# Fitting a nanobody to a CheW-like domain

The surface this nanobody covers is built mostly from β-strands, where hydrophobic side chains lie among glutamates and an arginine, with loops completing the site. It belongs to a CheW-like domain-containing protein from Anaerolineae. All structures and outcomes here come from computation, and none has been measured.

Target sequence: MPTSGKCPSPRRTTAVADAAGTIPHLLFRLGDQHYALAIEQVIEVAAMVELVETPDIDDVFLGVANRHGAPLPVLDLRPVFRHPVPAVDTTTLFIVAHAAQQSAGLVVDEVLRIAHFDSSSLSQHVVRDRFVRSVVTHGDQMVQLLALSSLLAHYLPQAVSVHVEGEQTQ

Starting nanobody: QVQLVESGGGLVQAGGSLRLSCAASRSNLRLFVMGWYRQAPGKQRELVADISMGGNPYYADSVKGRFTIARDNAKNTAYLQMNSLKPEDTAVYYCNAINAKNLRESLWGQGTQVTVSS

Folding the sequences together gives this model.
């Protein structure tokens, strides 16, 4: 009998799934609908913090958080997908996410769990939405996978407090 | 080194009940999803139940209606109430949690044996 009590490595819990093409995703809720982000795009889940509000804030761009000494723009996903927008308070969670060298905090209604989706189903497209790249089923729920790069490129204003980020790349 | 500590396993007759507990070994861990996996001899480890930070539970079909998961965020503790136990529930049960500050990091307990005799 092999030694008991050895915990599996989190990086290798999906080794068979990787060979079969399943990819871990973070599931979250907006309104009564479920959405997902690939775990490789997610850094952490954090409680809401005080934001620095800039002149260009709106119902989606809420302002800038200080994350470990670096500015982090914060976006509310509820209005992006036309869901009710409850007031943000200290119990509100946001997902710190990254794509295409951009990062943001994403305010959601609830962060649920990690689920694994077949990579072949991730390429399917049922409904054309600029910020949803595919729709999959998880249990009895339809789950909409975010096109995070497109969403960040659309909503992140380049003039927010990140002007010092070497914007001379073109 | 052990990051989650399970307790409450043991031997029980079919139809009986057990309650498993799982607590973080360090008080400053912030845990995202907490839950239970089980592994029977010769089988792959499978999810039994988990619960989101906000208390939203998920159950495998094989335990739905018989098992109830709950968590106490102030104590970084999860509980699994297992009712109407069957011999098929016999396994080592592992507590699992995801670090909210790094969702790629799974934390695991050492496992607790649950044996259901017919």
């Amino acid at each position: 009998m092999p030694t008991s009590g050895k915990c599996p490595s989190p990086r290798r819990t999906t080794a068979v799934a990787d060979a079969a093409g399943t990819i871990p995703h973070l599931l979250f809720r907006l309104g009564d609908q479920h959405y997902a982000l690939a775990i490789e795009q997610v850094i952490e889940v954090a409680a809401m913090v005080e934001l620095v509000e800039t002149p260009d804030i709106d119902d989606v761009f809420l302002g800038v958080a200080n994350r470990h000494g670096a500015p982090l723009p914060v976006l509310d996903l509820r209005p992006v997908f036309r869901h009710p927008v409850p007031a943000v308070d200290t119990t509100t969670l946001f997902i710190v996410a990254h794509a295409a060298q951009q990062s943001a905090g994403l305010v959601v209604d609830e962060v649920l769990r990690i689920a694994h989706f077949d990579s072949s189903s991730l390429s399917q497209h049922v409904v054309r939405d600029r910020f949803v790249r595919s729709v999959v089923t998880h249990g009895d729920q339809m789950v909409q996978l975010l096109a995070l790069s497109s969403l960040l490129a659309h909503y992140l204003p380049q003039a927010v407090s990140v002007h010092v980020e070497g914007e001379q790349t073109q | 080194q052990v990051q989650l500590v399970e307790s409450g396993g043991g031997l029980v007759q079919a139809g009986g009940s057990l309650r498993l507990s799982c607590a973080a070994s360090r008080s400053n861990l912030r845990l995202f999803v907490m839950g239970w996996y089980r592994q029977a001899p010769g089988k792959q480890r499978e999810l039994v139940a988990d619960i989101s930070m906000g208390g939203n539970p998920y159950y495998a079909d094989s335990v739905k209606g018989r098992f109830t998961i709950a968590r106490d965020n102030a104590k970084n503790t999860a509980y699994l109430q297992m009712n109407s136990l069957k011999p098929e529930d016999t396994a080592v049960y592992y507590c699992n949690a995801i670090n909210a500050k790094n969702l790629r990091e799974s934390l695991w307990g050492q496992g607790t044996q649950v044996t259901v005799s017919s």

Initially, the binder's CDR2 loop meets target Glu110, Leu112 and Arg113, with binder Asp50 forming a salt bridge to that arginine. CDR1 touches the same strand and reaches target Glu44, while CDR3 lies against target Leu26, Ile39, Val45 and Ile114. Every mutation is in the binder, and each mutant is made from and compared with the baseline, the best design so far.

## Phe32→Trp, Pro57→Asn, Ala100→Pro and Glu105→Gly

What happens when these mutations alter all three CDRs? They are predicted to destabilize the complex greatly, and no reliable pose emerges. In the baseline, Phe32 rests against target Leu26 and Val111 through Arg113, and Ala100 shares a backbone hydrogen bond with target Val45. Tryptophan may crowd its patch, and proline, which lacks an amide hydrogen, may disrupt the backbone pairing.

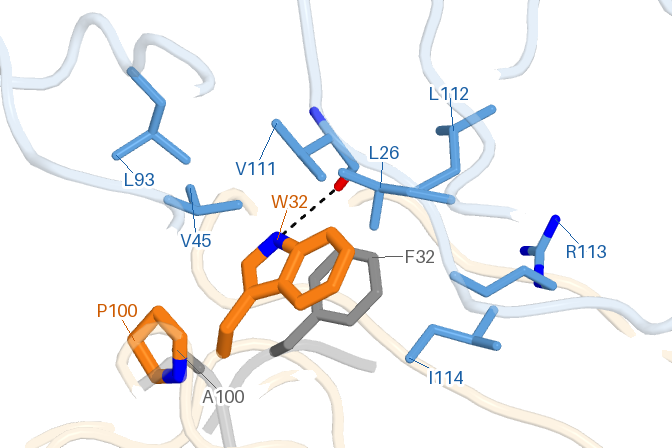
Phe32→Trp and Ala100→Pro, with old side chains gray, new ones orange and target residues, including Val45 and Val111, blue. Only one of the repeated predictions is pictured each time, with dashes for its possible hydrogen bonds; some don't hold up in repeat predictions, and the text doesn't count them.

## Arg30→Ser, Ile51→Phe, Leu103→Ala and Ser106→Pro

How do two shortened side chains, a new ring and a proline fare? A large destabilization is predicted, with no dependable pose. Serine cannot reproduce Arg30's salt bridge to target Glu44, and alanine would fill little of Leu103's space against target Leu26, Ile39 and Val45. Either loss could contribute.

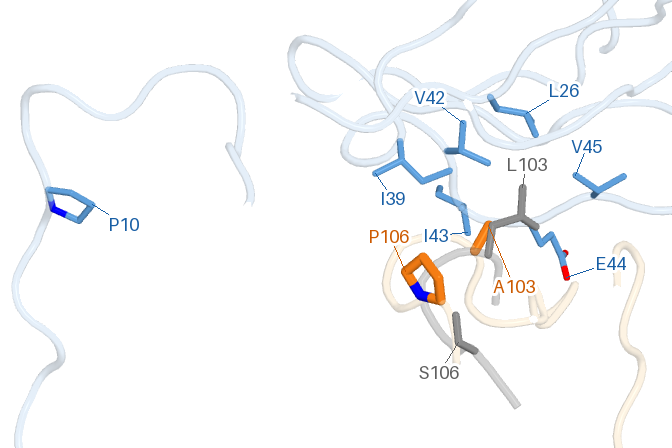
Leu103→Ala and Ser106→Pro with target Pro10, Leu26, Ile39 and Val45.

## Tyr58→Glu

What does an acid do in place of this CDR2 ring? It is predicted to stabilize the complex. Tyr58 simply leans on target Arg113, whereas glutamate keeps that contact, adds a salt bridge to it and hydrogen-bonds to target His138. Charge complementarity probably explains the gain, and Glu58 enters the baseline.

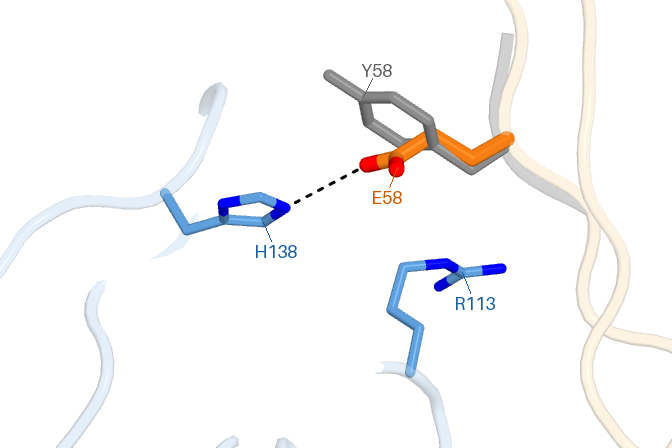
Tyr58→Glu with target Arg113 and His138.

## Ser106→Gly

Does removing this small CDR3 side chain matter? Yes, the mutation is predicted to destabilize the complex. Both residues only graze target Thr13, so the contacts offer no explanation. Glycine may make the loop more flexible and costlier to hold in place.

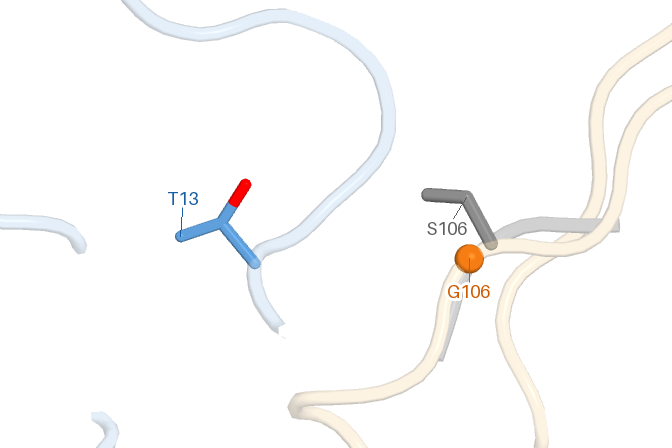
Ser106→Gly with target Thr13.

## Arg30→Lys, Gly54→Arg and Leu103→Phe

What follows from one mutation in each CDR? Together they are predicted to destabilize the complex severely. In a shifted pose, Lys30 loses arginine's bonds to target Glu44 and Val45, and binder Val33 leaves target Arg113.

There are gains too: Phe103 additionally reaches target Val42 and Ile114, Arg54 hydrogen-bonds to the target backbone at Thr91 and Asp109, and binder Lys101 pairs with target Glu44. New contacts alone do not guarantee a better design.

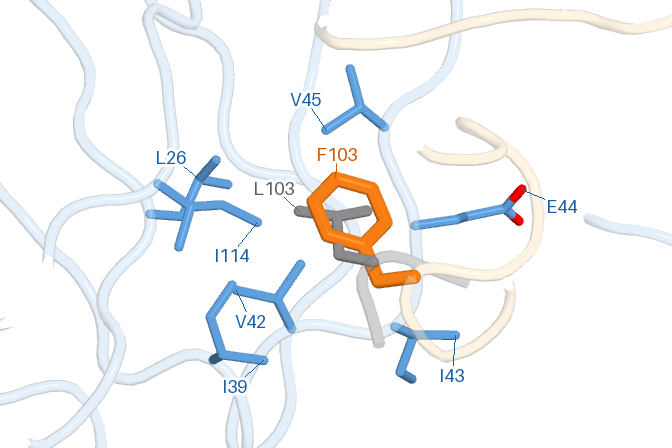
Leu103→Phe with target Leu26, Ile39, Val42 and Ile114.

## Val33→Ile, Gly54→Arg and Ala100→Leu

What if Arg54 comes with two larger aliphatic side chains instead? This combination is predicted to stabilize the complex, and it becomes the baseline. Leu100 keeps the backbone bond to target Val45 and adds hydrophobic contact with target Val45 and Val111, a plausible but unisolated source of the gain. Ile33 stays against target Arg113, while Arg54 meets target Glu110 but sits near the like charge of target Arg29.

As the pose moves, binder Lys101 takes over from Arg30 as the partner of target Glu44, and binder Phe32 leaves target Leu26.

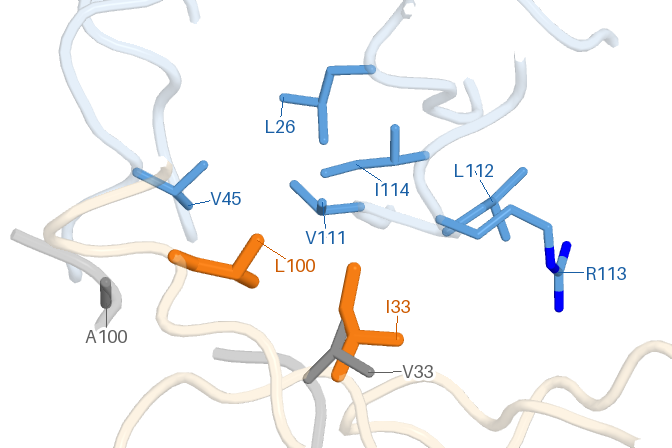
Ala100→Leu and Val33→Ile with target Val45, Val111 and Arg113.

## Ile33→Asn, Asn56→Asp, Ile98→Val and Leu100→Ile

How does the interface respond to replacements of similar size? The prediction is a sharp destabilization, with no trustworthy pose. Shortening Ile98 could loosen its contact with target Ile114, and moving the branch point of Leu100 could spoil its fit against target Val45 and Val111. The other mutations both alter neighbors of target Arg113, so the cause remains open.

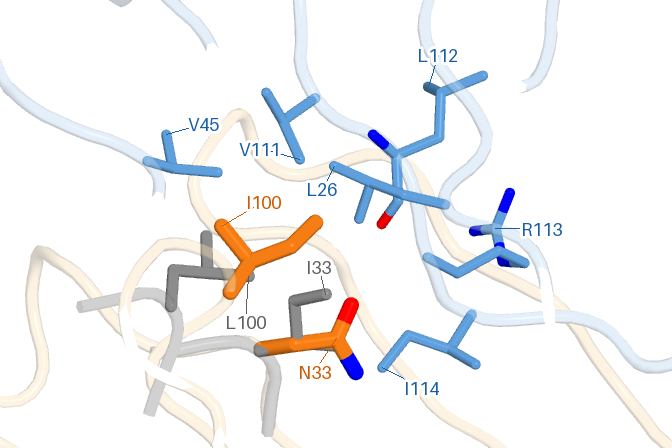
Leu100→Ile and Ile33→Asn, overlaid on the baseline pose, with target Val45, Val111 and Arg113.

## Ile33→Val, Glu58→His, Ile98→Asp and Leu103→Met

What comes of a set that removes an acid from CDR2 and adds one to CDR3? It is predicted to destabilize the complex greatly. His58 keeps the hydrogen bond to target His138 but loses the salt bridge to target Arg113. Asp98 puts a charge against hydrophobic target Ile114, probably at a desolvation cost. Broader packing by Met103 and a new salt bridge from binder Lys64 to target Asp140 do not compensate.

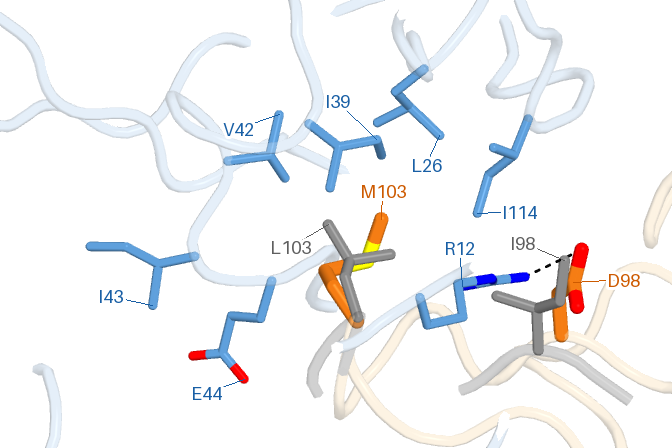
Leu103→Met and Ile98→Asp with target Leu26, Val42 and Ile114.

## Ser52→Ala, Asn56→Arg, Lys101→Leu and Leu103→Phe

Where do these paired changes in CDR2 and CDR3 lead? To a large predicted destabilization, with the binder's placement uncertain. Alanine lacks the hydroxyl that links Ser52 to target Glu110, and leucine lacks the charge that pairs Lys101 with target Glu44. Arg56 might also repel target Arg113, to which asparagine hydrogen-bonds.

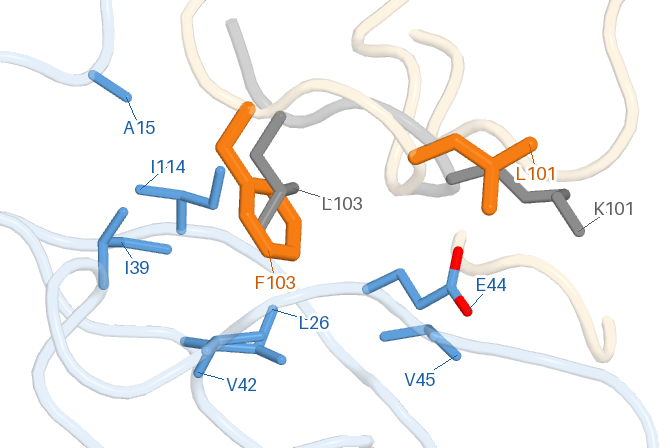
Leu103→Phe and Lys101→Leu with target Val42, Glu44 and Val45.

## Asp50→Glu, Arg54→Lys and Ser106→Thr

What if every replacement keeps its chemical class? The mutations are predicted to destabilize the complex. Glu50 retains the salt bridge to target Arg113 but no longer nestles against it, and binder Asn56 loses its backbone hydrogen bond to that arginine. Lys54 still touches target Glu110, and Thr106 remains peripheral. The longer acid may disturb the local geometry, though it is not tested alone.

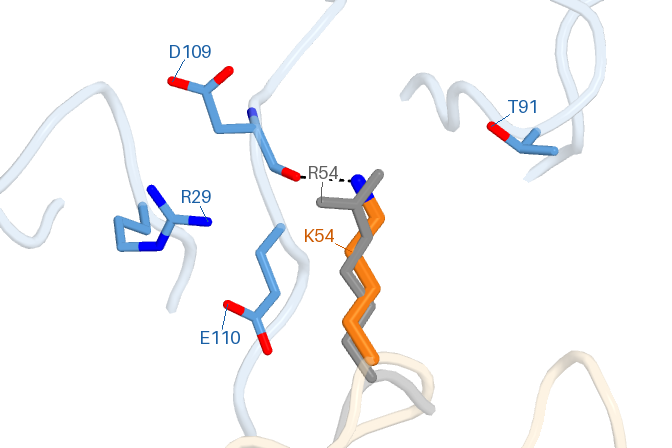
Arg54→Lys with target Arg29, Thr91, Asp109 and Glu110.

## Ser52→Arg, Met53→Ser, Asn96→His and Leu103→Pro

How does this mix of size and backbone changes fare? It is predicted to be strongly destabilizing and yields no convincing pose. Met53 and Asn96 have little or no contact with the target, which points tentatively to the other sites. Arginine may not fit where Ser52 meets target Leu112, and proline may distort CDR3 beside target Val42.

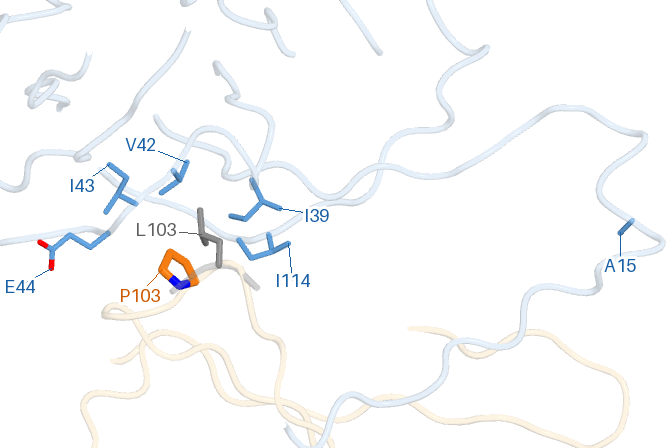
Leu103→Pro with target Ile39, Val42 and Glu44.

## Asp50→Thr

What does a neutral side chain do at this CDR2 position? On its own, it is predicted to destabilize the complex greatly. Threonine hardly reaches target Arg113, so the salt bridge and packing disappear, as does the backbone bond from binder Asn56. The shifted pose brings binder Met53 onto target Leu93 and binder Leu103 onto target Ile39, without making up the loss. Asp50 appears to anchor this region.

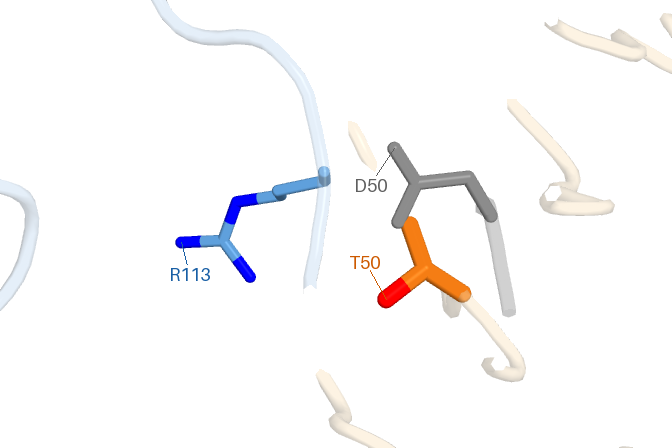
Asp50→Thr with target Arg113.

## Met53→Thr, Arg54→Ala, Asn56→Thr and Glu58→Tyr

What results from reworking CDR2 and restoring its original tyrosine? Stabilization of the complex is predicted, and all four mutations carry forward. Thr56 stays against target Leu112 and hydrogen-bonds to target Glu110 instead of Arg113. Ala54 keeps contact with that glutamate without placing a positive charge near target Arg29, while Thr53 only brushes target Leu93.

Tyr58 gives up glutamate's polar bonds but lies against target Arg113 and His138, and in the adjusted pose the binder's framework Lys64 pairs with target Asp140. Relief of repulsion may help, but nothing here shows that tyrosine itself beats glutamate.

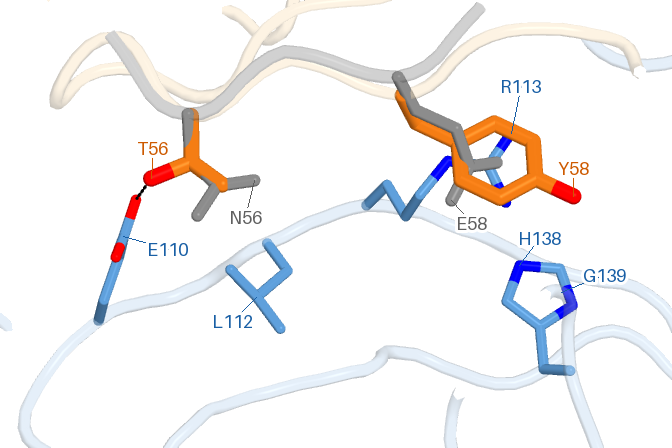
Glu58→Tyr and Asn56→Thr with target Glu110, Leu112, Arg113 and His138.

## Tyr58→Trp

Does a larger ring make a difference? Predicted stability is essentially unchanged, so Tyr58 stays. Tryptophan covers the same target Arg113 and His138 and adds a hydrogen bond to the histidine as the pose shifts, with no evident net benefit.

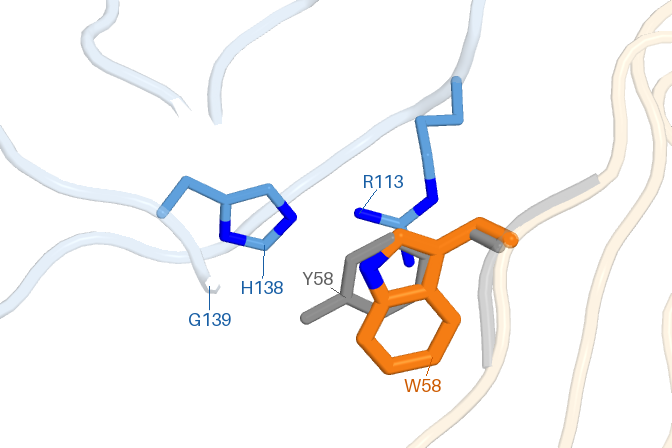
Tyr58→Trp with target Arg113, His138 and Gly139.

## Asp50→Tyr, Tyr58→Phe, Asn96→Leu and Leu103→His

What is the combined effect of these four mutations? They are predicted to destabilize the complex severely, leaving the pose unresolved. Losing Asp50's salt bridge to target Arg113 is a likely contributor, given the result with threonine. Histidine may also suit target Val42 less well than Leu103 does.

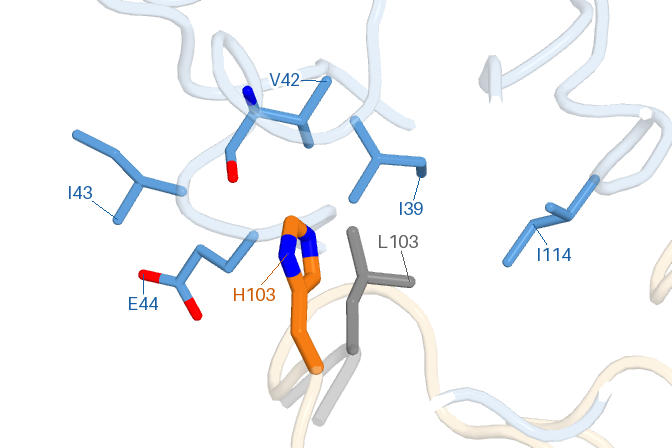
Leu103→His, overlaid on the baseline pose, with target Ile39, Val42 and Glu44.

## Ser52→Tyr, Ile98→Gln and Leu100→Phe

How are two aromatic rings and an amide received? A major destabilization is predicted, and the binder cannot be placed reliably. The rings may overfill the spaces of Ser52, beside target Glu110 and Leu112, and Leu100, beside target Val45 and Val111. Glutamine would bring polarity to where Ile98 meets target Ala15 and Ile114.

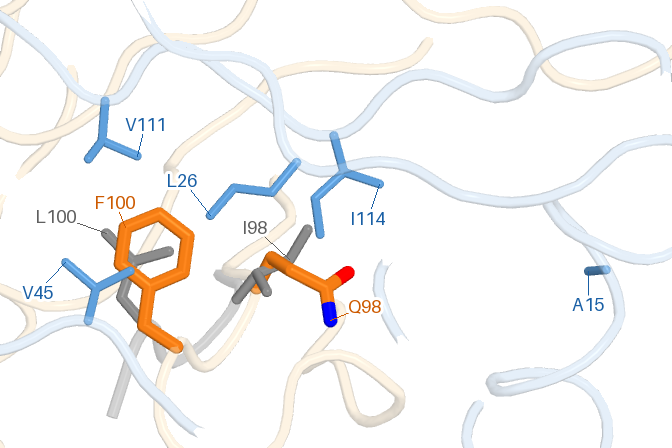
Leu100→Phe and Ile98→Gln with target Ala15, Val45, Val111 and Ile114.

## Arg104→Trp

What does trading this CDR3 charge for a ring do? It is predicted neither to stabilize nor to destabilize the complex appreciably, and Arg104 stays. Although it starts out hydrogen-bonded to the target backbone, in this baseline the arginine merely skims target Thr14. In a shifted pose, tryptophan makes similarly faint contact with target Pro8, Pro10 and Thr13, so little seems lost or gained.

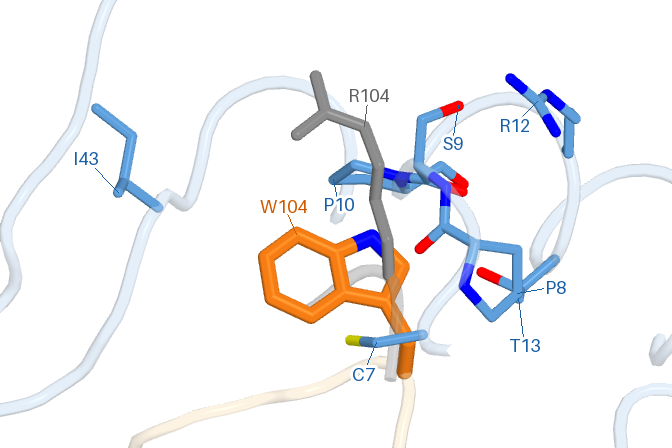
Arg104→Trp with target Pro8, Pro10 and Thr13.

## The final design and what this target wants

The best design carries Val33→Ile, Met53→Thr, Gly54→Ala, Asn56→Thr and Ala100→Leu, and is predicted to form a far more stable complex than the starting nanobody.

Final sequence: QVQLVESGGGLVQAGGSLRLSCAASRSNLRLFIMGWYRQAPGKQRELVADISTAGTPYYADSVKGRFTIARDNAKNTAYLQMNSLKPEDTAVYYCNAINLKNLRESLWGQGTQVTVSS

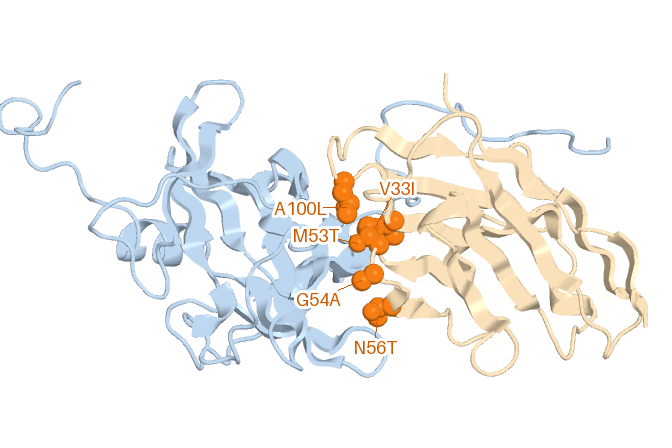
The final complex, with the target pale blue, the binder pale orange and side chains that differ from the start as orange spheres.

The predictions favor a binder that surrounds target Arg113. The clearest requirement is aspartate at binder position 50, accompanied by an aliphatic residue at 33 and glutamate, tyrosine or tryptophan at 58, depending on context. Near target Glu110 and Leu112, they favor small side chains: hydroxyls at binder positions 52 and 56, and alanine at 54.

In CDR3, the favored arrangement is aliphatic, with Ile98 against target Ala15 and Ile114, Leu100 against target Val45 and Val111, and Leu103 against target Val42. Binder Lys101 and Lys64 complement target Glu44 and Asp140.

The predictions argue against removing the binder's acid at 50 or putting glycine at 106. They also disfavor bulky residues at 52, polar ones at 98, proline or phenylalanine at 100, and replacing Leu103, although that evidence comes only from mutants with several mutations at once.